Scientist: The target is a carrier domain-containing protein from Hyphomicrobiales, possibly one domain of it, with this sequence: MTDENLFEKVVDIINGEFPENDTEISRETIAEDVIGWDSMAHVSLIAMIEEAFDVRFSGAEIVNFENVGGLFEVLKEKLSKR
The starting binder is a nanobody, numbered here sequentially along its chain: QVQLQESGGGLVQAGGSLRLSCAASGHTVSTLYMGWFRQAPGKEREFVGAIRAKRGRTSYADSVKDRFTISRDNAKNTVYLEMNNLKPEDTAVYYCAASSDPRGVLFLEKYYDYWGQGTQVTVSS

Predicted structure:
Amino acid sequence: MTDENLFEKVVDIINGEFPENDTEISRETIAEDVIGWDSMAHVSLIAMIEEAFDVRFSGAEIVNFENVGGLFEVLKEKLSKR
Amino acid sequence: QVQLQESGGGLVQAGGSLRLSCAASGHTVSTLYMGWFRQAPGKEREFVGAIRAKRGRTSYADSVKDRFTISRDNAKNTVYLEMNNLKPEDTAVYYCAASSDPRGVLFLEKYYDYWGQGTQVTVSS
């Protein structure tokens, strides 16, 4: 799977979790940019990504993602170690 | 409660085009996400593409990206799959599917609660 195909799948999951969002999701997107992305929704979003890609994030990783790009890079790293 | 009926399948030559329709009843297509899956003989059913509720964002499997397009006609309560530049490997039974929840992972079958009966697409070389 190419980086861009993987990123598109991550964006789809974000768009599904936050159906009221009207912005385009990019690597620079932060939670404040997206309607509904609070701390509870963040945990739910991470669980959806974990299920979709069969990976697990640590508690430290979950709370320290600065933006969508950061989440994406950690996801890529986990998929490369499989 | 939600019923889906595919139509538009048939035999087409390689390089040709075909449009499938999925008419929905019991629910409004703009409030559900809807997807297309396909199953070739002897293979597992695989994701083709889907359209999200409300804003109509779409997602596609890598194998059909840039050749297939999903659209929605809210007045007819119908979702379409336009297939261009068809290849013999696109031969399959195509299924329309719909969620009961606007949230979920589009490419995983478990998130779709309603399924049509399927329509056959055969691409000859």
């Amino acid at each position: 799977m190419t980086d861009e195909n993987l990123f598109e799948k991550v964006v789809d999951i974000i768009n599904g979790e936050f159906p009221e969002n009207d912005t385009e999701i990019s690597r620079e997107t932060i939670a404040e940019d997206v309607i509904g992305w609070d701390s509870m929704a963040h945990v739910s979003l991470i669980a959806m990504i974990e299920e979709a890609f069969d990976v697990r994030f640590s508690g430290a990783e979950i709370v320290n993602f600065e933006n969508v790009g950061g989440l994406f890079e950690v996801l890529k790293e986990k998929l490369s170690k499989r | 409660q939600v019923q889906l009926q595919e139509s538009g399948g048939g035999l087409v030559q390689a390089g040709g085009s075909l449009r499938l329709s999925c008419a929905a009843s019991g629910h409004t297509v703009s409030t559900l996400y809807m997807g297309w899956f396909r199953q070739a003989p002897g293979k597992e059913r695989e994701f083709v593409g889907a359209i999200r509720a409300k804003r109509g964002r779409t997602s596609y499997a890598d194998s059909v990206k840039d050749r297939f397009t999903i659209s929605r006609d809210n007045a007819k309560n119908t979702v379409y799959l336009e297939m261009n530049n068809l290849k013999p490997e696109d031969t399959a039974v195509y299924y329309c599917a719909a969620s009961s929840d606007p949230r979920g992972v589009l490419f995983l079958e478990k998130y779709y609660d309603y399924w049509g009966q399927g329509t056959q697409v055969t691409v000859s070389s």
Everything said here about structure and binding is computed; none of it has been measured in a laboratory. The first round pairs P102Q with V105Y, both in CDR3. What do the old residues touch, and what happens?

Colleague: Pro102 only grazes the target's Gly16, while Val105 packs against the target's Ile13 and Ala52. Together, the two substitutions are predicted to weaken binding, so the starting design stays the best design so far. The model places neither new side chain reliably. Tyrosine is much larger than valine and may be too big for this spot, but the pair can't be separated.

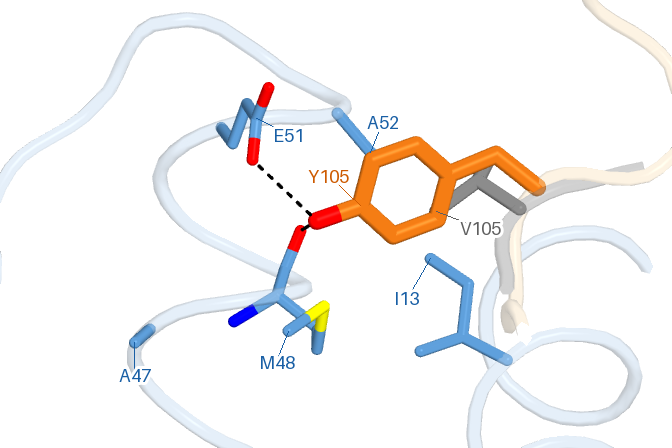
Close-up of V105Y, with the old side chain in gray, the new one in orange and target residues Ile13, Ala47, Met48, Glu51 and Ala52 in blue. Dashes in these pictures mark polar contacts in a single prediction; the text counts only contacts that most of the models share.

Scientist: R52A and R57I come together in CDR2. What do those two arginines do?

Colleague: Arg52 forms a salt bridge with the target's Asp12 and rests on Gly16. Arg57 lies against the target's Asn15 and hydrogen-bonds to the backbone of Asn21. Predicted binding is reduced when both are replaced, and the pair is dropped. There is no trustworthy placement for the new residues, but neither alanine nor isoleucine can supply the positive charge or the side-chain hydrogen bonds of arginine, which probably matters next to an acidic residue.

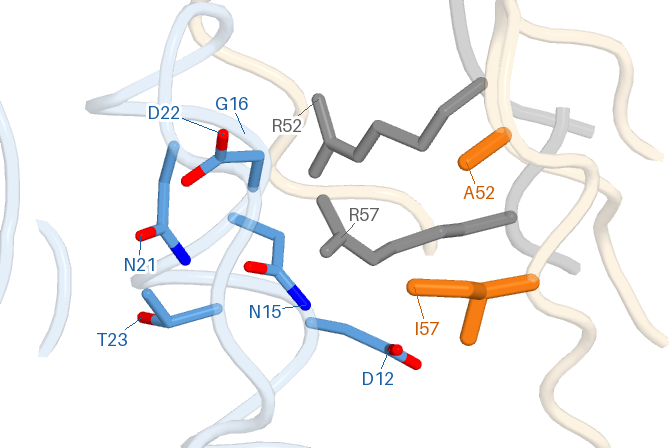
Close-up of R52A and R57I near target residues Asp12, Asn15, Gly16, Asn21, Asp22 and Thr23.

Scientist: S59R is a single substitution, also in CDR2. What is Ser59 doing?

Colleague: Very little: it just brushes the target's Asp12. Putting arginine there is predicted to be damaging, and the starting design stands. That is not obvious from charge, since arginine should attract an aspartate. The new side chain's position is uncertain, so the contacts don't settle it; its bulk is one possible reason.

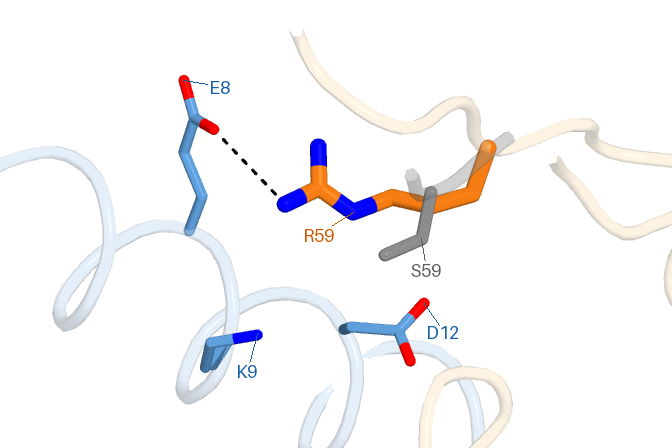
Close-up of S59R near target residues Glu8, Lys9 and Asp12.

Scientist: This round joins R55K in CDR2 to Y111T in CDR3. What is at stake?

Colleague: Arg55 hydrogen-bonds to the backbone of the target's Glu20 and Asn21 and packs on Asp22. Tyr111 packs on the target's Met48 and hydrogen-bonds to Glu51. Predicted affinity decreases with the pair, which is not kept. Neither replacement can be placed with confidence. Threonine has no aromatic ring to cover Met48, which may be part of the cost, though this round can't say which substitution is responsible.

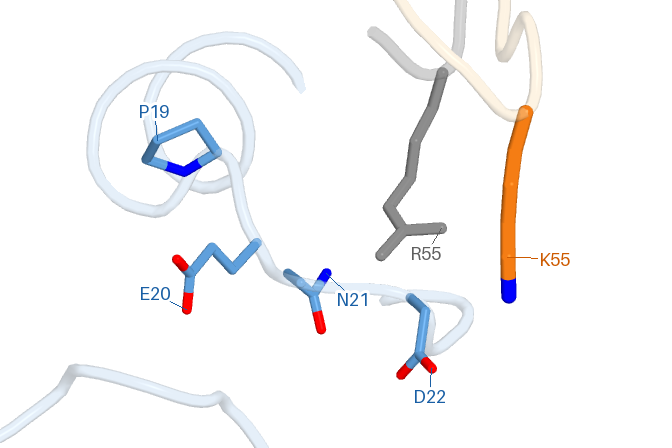
Close-up of R55K near target residues Pro19, Glu20, Asn21 and Asp22.

Scientist: R55K appears again, now with L106S in CDR3. What does Leu106 touch?

Colleague: Leu106 packs on the target's Asp12, and Arg55 has the contacts just described. This pair is predicted to boost binding, so both substitutions carry forward. Lys55 now packs on Glu20 and forms a salt bridge with Asp22, while Ser106 hydrogen-bonds to Asp12. Elsewhere, the binder's Lys110 loses its packing on Glu51. A small polar residue plausibly suits Asp12 better than a greasy one, but the gain belongs to the pair.

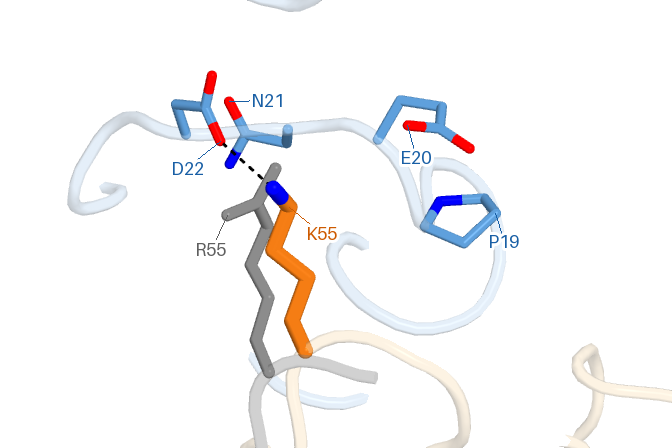
Close-up of R55K near target residues Pro19, Glu20, Asn21 and Asp22.

Scientist: With Lys55 and Ser106 in place, what about S106E?

Colleague: The serine's hydrogen bond to the target's Asp12 is what changes hands. Predicted binding is greatly reduced, and Ser106 stays. The glutamate has no dependable position in the model, but a negative side chain beside an aspartate would be expected to meet repulsion.

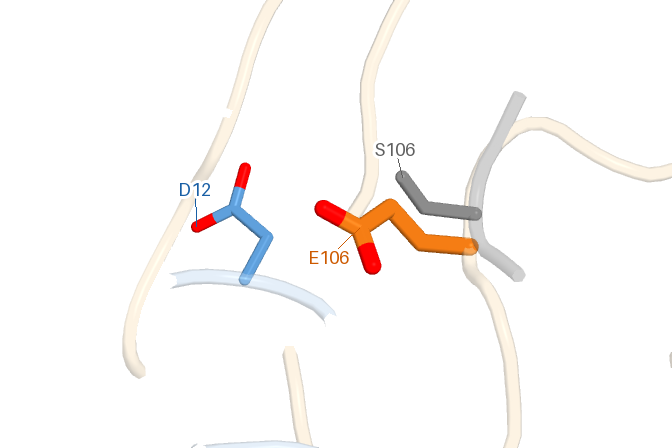
Close-up of S106E near target residue Asp12.

Scientist: Back to position 59, with S59N. Does Ser59 still do little?

Colleague: In the best design so far it packs on the target's Asp12. Predicted affinity increases with asparagine, and S59N is carried forward. Asn59 keeps the packing on Asp12. Around it, the backbone of the binder's Tyr60 gains a hydrogen bond to the target's Asn5, and Phe107 now reaches Ile13. Asparagine is polar, uncharged and only modestly larger than serine, which may be why it fits where arginine does not.

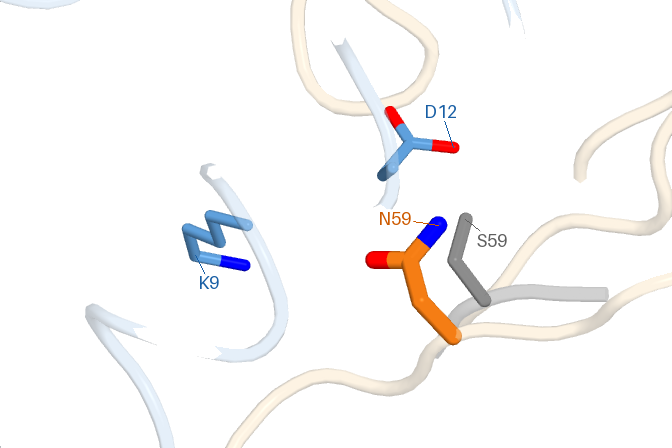
Close-up of S59N near target residues Lys9 and Asp12.

Scientist: R52E takes one of the CDR2 arginines on its own. What does Arg52 hold at this point?

Colleague: It has a salt bridge with the target's Asp12, a hydrogen bond to that residue's backbone, and packing on Gly16. R52E is predicted to be severely damaging, so Arg52 remains. The model offers no firm pose for the glutamate. The likely reason is charge reversal: an attraction to Asp12 becomes a repulsion.

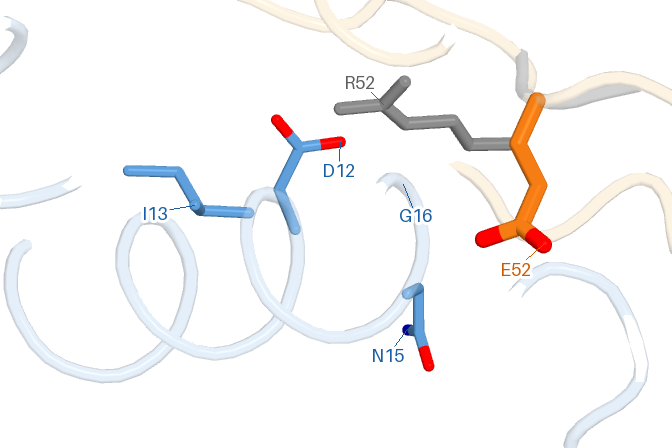
Close-up of R52E, laid onto the earlier design's pose, near target residues Asp12, Ile13, Asn15 and Gly16.

Scientist: R103Q is in CDR3. What is Arg103's role?

Colleague: It forms a salt bridge with the target's Glu17. The substitution is predicted to weaken binding by a large margin, and it is rejected. Where the glutamine goes is unclear. It is polar but uncharged, so losing the attraction to Glu17 may contribute, though one salt bridge may not account for so large a drop.

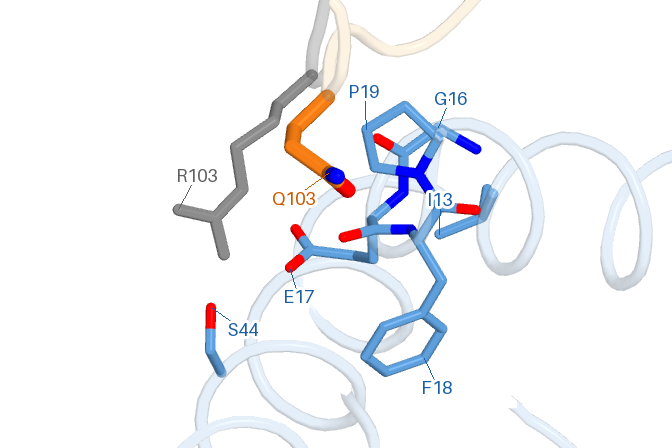
Close-up of R103Q, laid onto the earlier design's pose, near target residues Ile13, Gly16, Glu17, Phe18, Pro19 and Ser44.

Scientist: F107Y adds just a hydroxyl group in CDR3. What surrounds Phe107?

Colleague: The target's Lys9, Ile13 and Phe53 all pack against it. Despite the small change, predicted binding is sharply reduced, and Phe107 stays. The tyrosine's pose is not dependable, but a polar hydroxyl may be poorly accommodated in a largely hydrophobic contact.

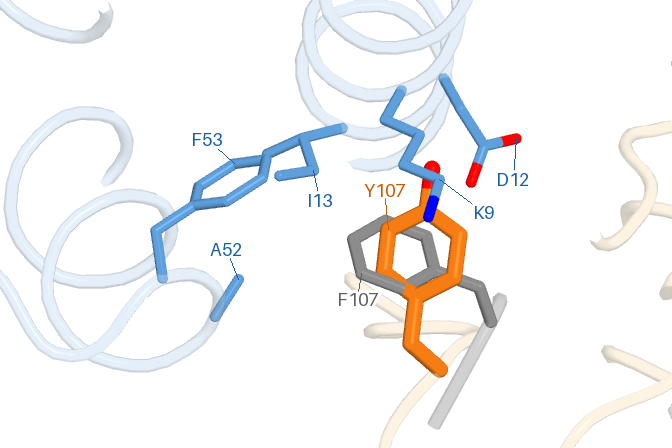
Close-up of F107Y near target residues Lys9, Asp12, Ile13, Ala52 and Phe53.

Scientist: F107V comes with R57K in the following round. Do the old contacts still hold?

Colleague: Yes. Phe107 packs on the target's Lys9, Ile13 and Phe53, and Arg57 packs on Asn15 and hydrogen-bonds to the backbone of Asn21. The pair is predicted to diminish binding heavily and goes no further. Neither new residue is placed convincingly. Valine is smaller and lacks the ring, so it probably fills less of that contact, but the share due to R57K is unknown.

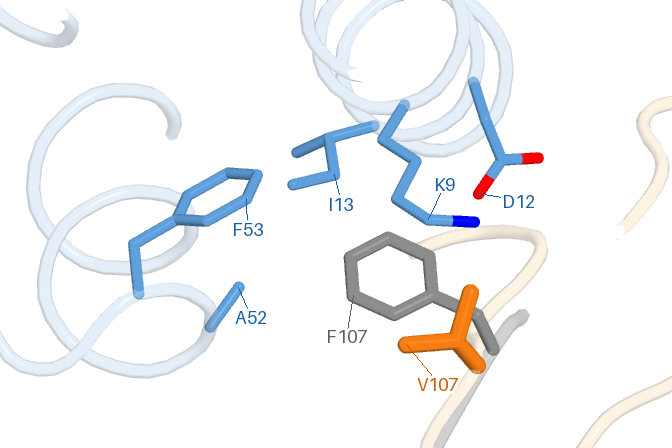
Close-up of F107V, laid onto the earlier design's pose, near target residues Lys9, Asp12, Ile13, Ala52 and Phe53.

Scientist: Y111F removes a hydroxyl group in CDR3. What does Tyr111 use it for?

Colleague: A hydrogen bond to the target's Glu51, while the residue also packs on Met48. The substitution is predicted to be advantageous, and Phe111 joins the best design so far. The hydrogen bond is gone, but Phe111 packs on both Met48 and Glu51. The binder's Lys54 now packs on Glu20 and Leu108 on Ala52, whereas Val105 loses Ile13 and the backbone of Ser106 loses a hydrogen bond to Asp12. A less polar ring may simply suit Met48 better.

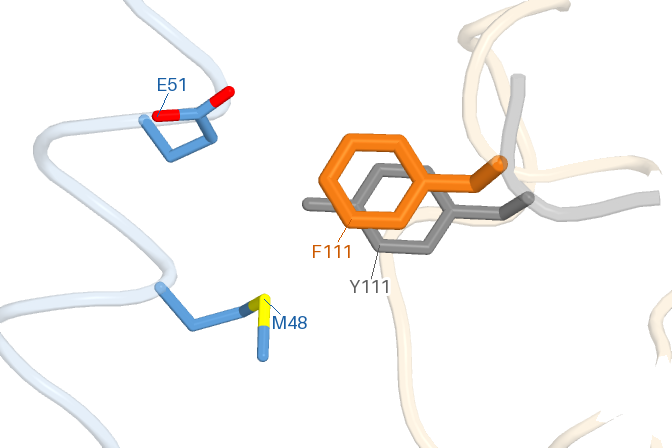
Close-up of Y111F near target residues Met48 and Glu51.

Scientist: R57H and R103S arrive together, one in CDR2 and one in CDR3. What do they replace?

Colleague: Arg57 still packs on the target's Asn15 and hydrogen-bonds to the backbone of Asn21. Arg103 now makes only glancing contact with Gly16, Glu17 and Ser44. Predicted binding is essentially unchanged, and the pair is not adopted. His57 keeps Asn15 but not the hydrogen bond, and Ser103 packs on Glu17. The binder's Asn59 gains a hydrogen bond to Asp12, while Lys55 loses its salt bridge with Asp22 and Lys65 loses one with Glu4. Gains and losses may roughly cancel.

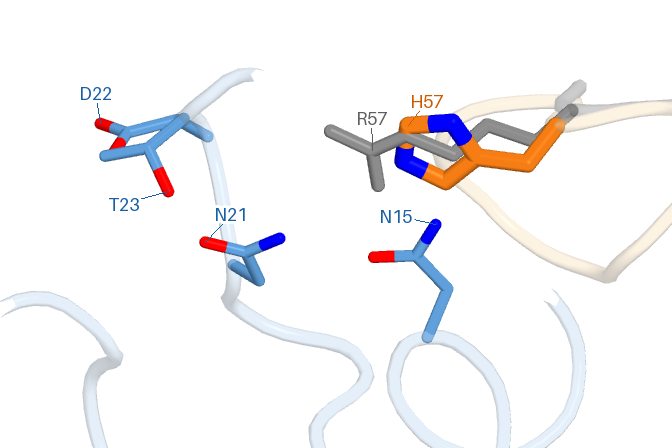
Close-up of R57H near target residues Asn15, Asn21, Asp22 and Thr23.

Scientist: G104R puts a long side chain where CDR3 has none. What is near Gly104?

Colleague: Only the target's Met48, lightly touched. Predicted affinity decreases substantially, so the glycine stays. The arginine can't be positioned with any certainty, but a bulky charged group next to a methionine is likely to be hard to fit.

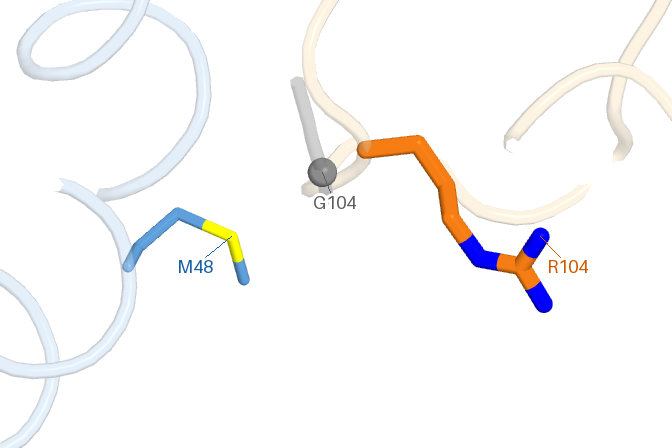
Close-up of G104R near target residue Met48.

Scientist: T31D is in CDR1. Does Thr31 reach the target?

Colleague: Not in any consistent way. The substitution is predicted to be tolerated, with binding about the same, and it is not carried forward. Asp31 has no lasting contact with the target either, which fits the lack of effect.

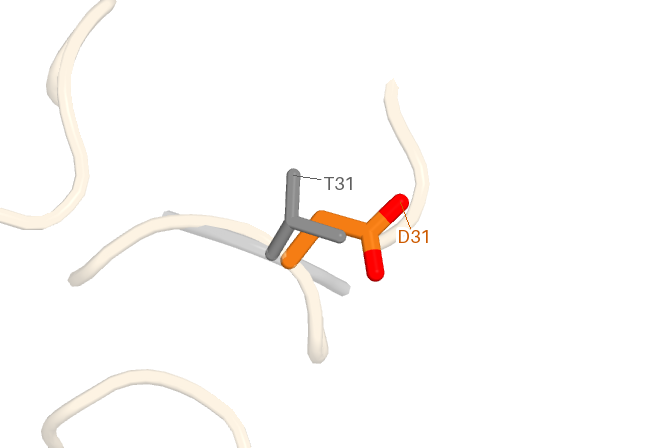
Close-up of T31D, with no target residue close enough to be drawn.

Scientist: N59D returns to position 59 with a residue of nearly the same size. What happens to the packing on Asp12?

Colleague: Asn59 packs on the target's Asp12, and Asp59 still does. Even so, the substitution is predicted to weaken binding greatly, and Asn59 is retained. Asp59 gains a salt bridge with the target's Lys9, and the backbone of Tyr60 a hydrogen bond to that same lysine. Against that, two negative charges now sit close together at Asp59 and Asp12, probably the main problem. Elsewhere, the binder's Lys54 loses its packing on Glu20, Asp62 its hydrogen bond to Thr2, and Lys65 its salt bridge with Glu4.

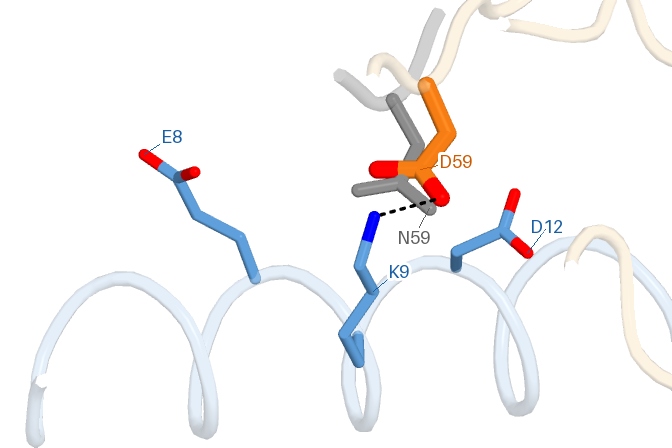
Close-up of N59D near target residues Glu8, Lys9 and Asp12.

Scientist: P102I and R103G are neighbors in CDR3. What do Pro102 and Arg103 contribute here?

Colleague: Both touch the target lightly: Pro102 at Gly16, Arg103 at Gly16, Glu17 and Ser44. The pair is predicted to be highly damaging and is turned down. Ile102 does pack on the target's Pro19, while Gly103 barely meets Gly16 and Glu17. The binder's Asp62 loses its hydrogen bond to Thr2 and sits near Glu8, another negative charge. These shifts don't clearly explain so large a drop, nor which substitution causes it.

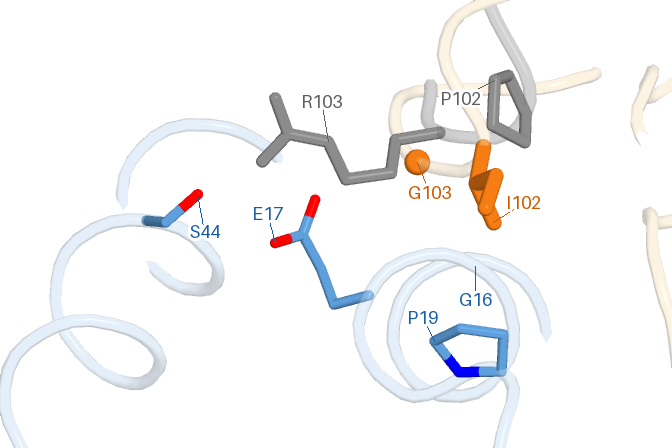
Close-up of P102I and R103G near target residues Gly16, Glu17, Pro19 and Ser44.

Scientist: Which design is the overall best, and how does it compare with the start?

Colleague: It is the one carrying R55K, L106S, S59N and Y111F. Its predicted binding is far better than the starting design's, and its modelled interface is moderately confident. Its sequence is: QVQLQESGGGLVQAGGSLRLSCAASGHTVSTLYMGWFRQAPGKEREFVGAIRAKKGRTNYADSVKDRFTISRDNAKNTVYLEMNNLKPEDTAVYYCAASSDPRGVSFLEKFYDYWGQGTQVTVSS

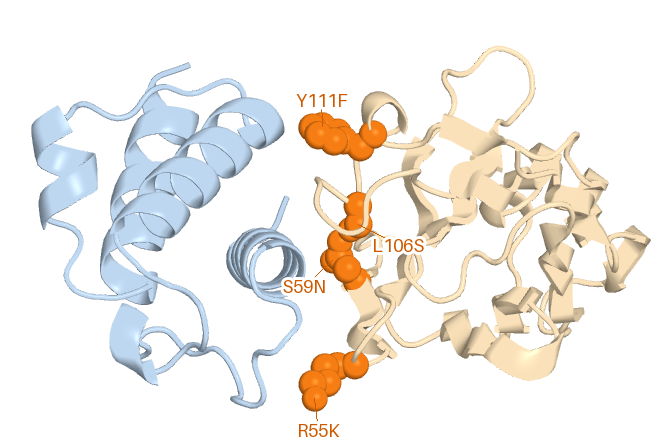
The whole final complex, with the target in pale blue, the binder in pale orange and the side chains that differ from the start as orange spheres.

Scientist: What does this target want from a binder?

Colleague: The predictions favor positive charge in CDR2, facing the target's acidic residues. Arg52 belongs opposite Asp12, and a negative residue there should be avoided. Lys54 and Lys55 pair with Glu20 and Asp22, although R55K appears in both a losing and a winning pair, so its own value is unproven. Arg57 looks useful, but it is only ever changed alongside another residue, and one pair containing histidine is neutral.

Close to Asp12, the predictions favor small or modest, uncharged polar side chains: asparagine at 59 and serine at 106. Acidic residues at either position cost a great deal, and arginine at 59 also loses.

In CDR3, they favor aromatic rings against the hydrophobic patches. Position 107 wants phenylalanine itself, next to Lys9, Ile13 and Phe53, and tyrosine is no substitute. At 111, phenylalanine over Met48 is preferred to tyrosine. Gly104 should stay free of a bulky charged side chain. Position 103 is less clear: glutamine alone is very costly, yet serine paired with R57H is neutral in a later design.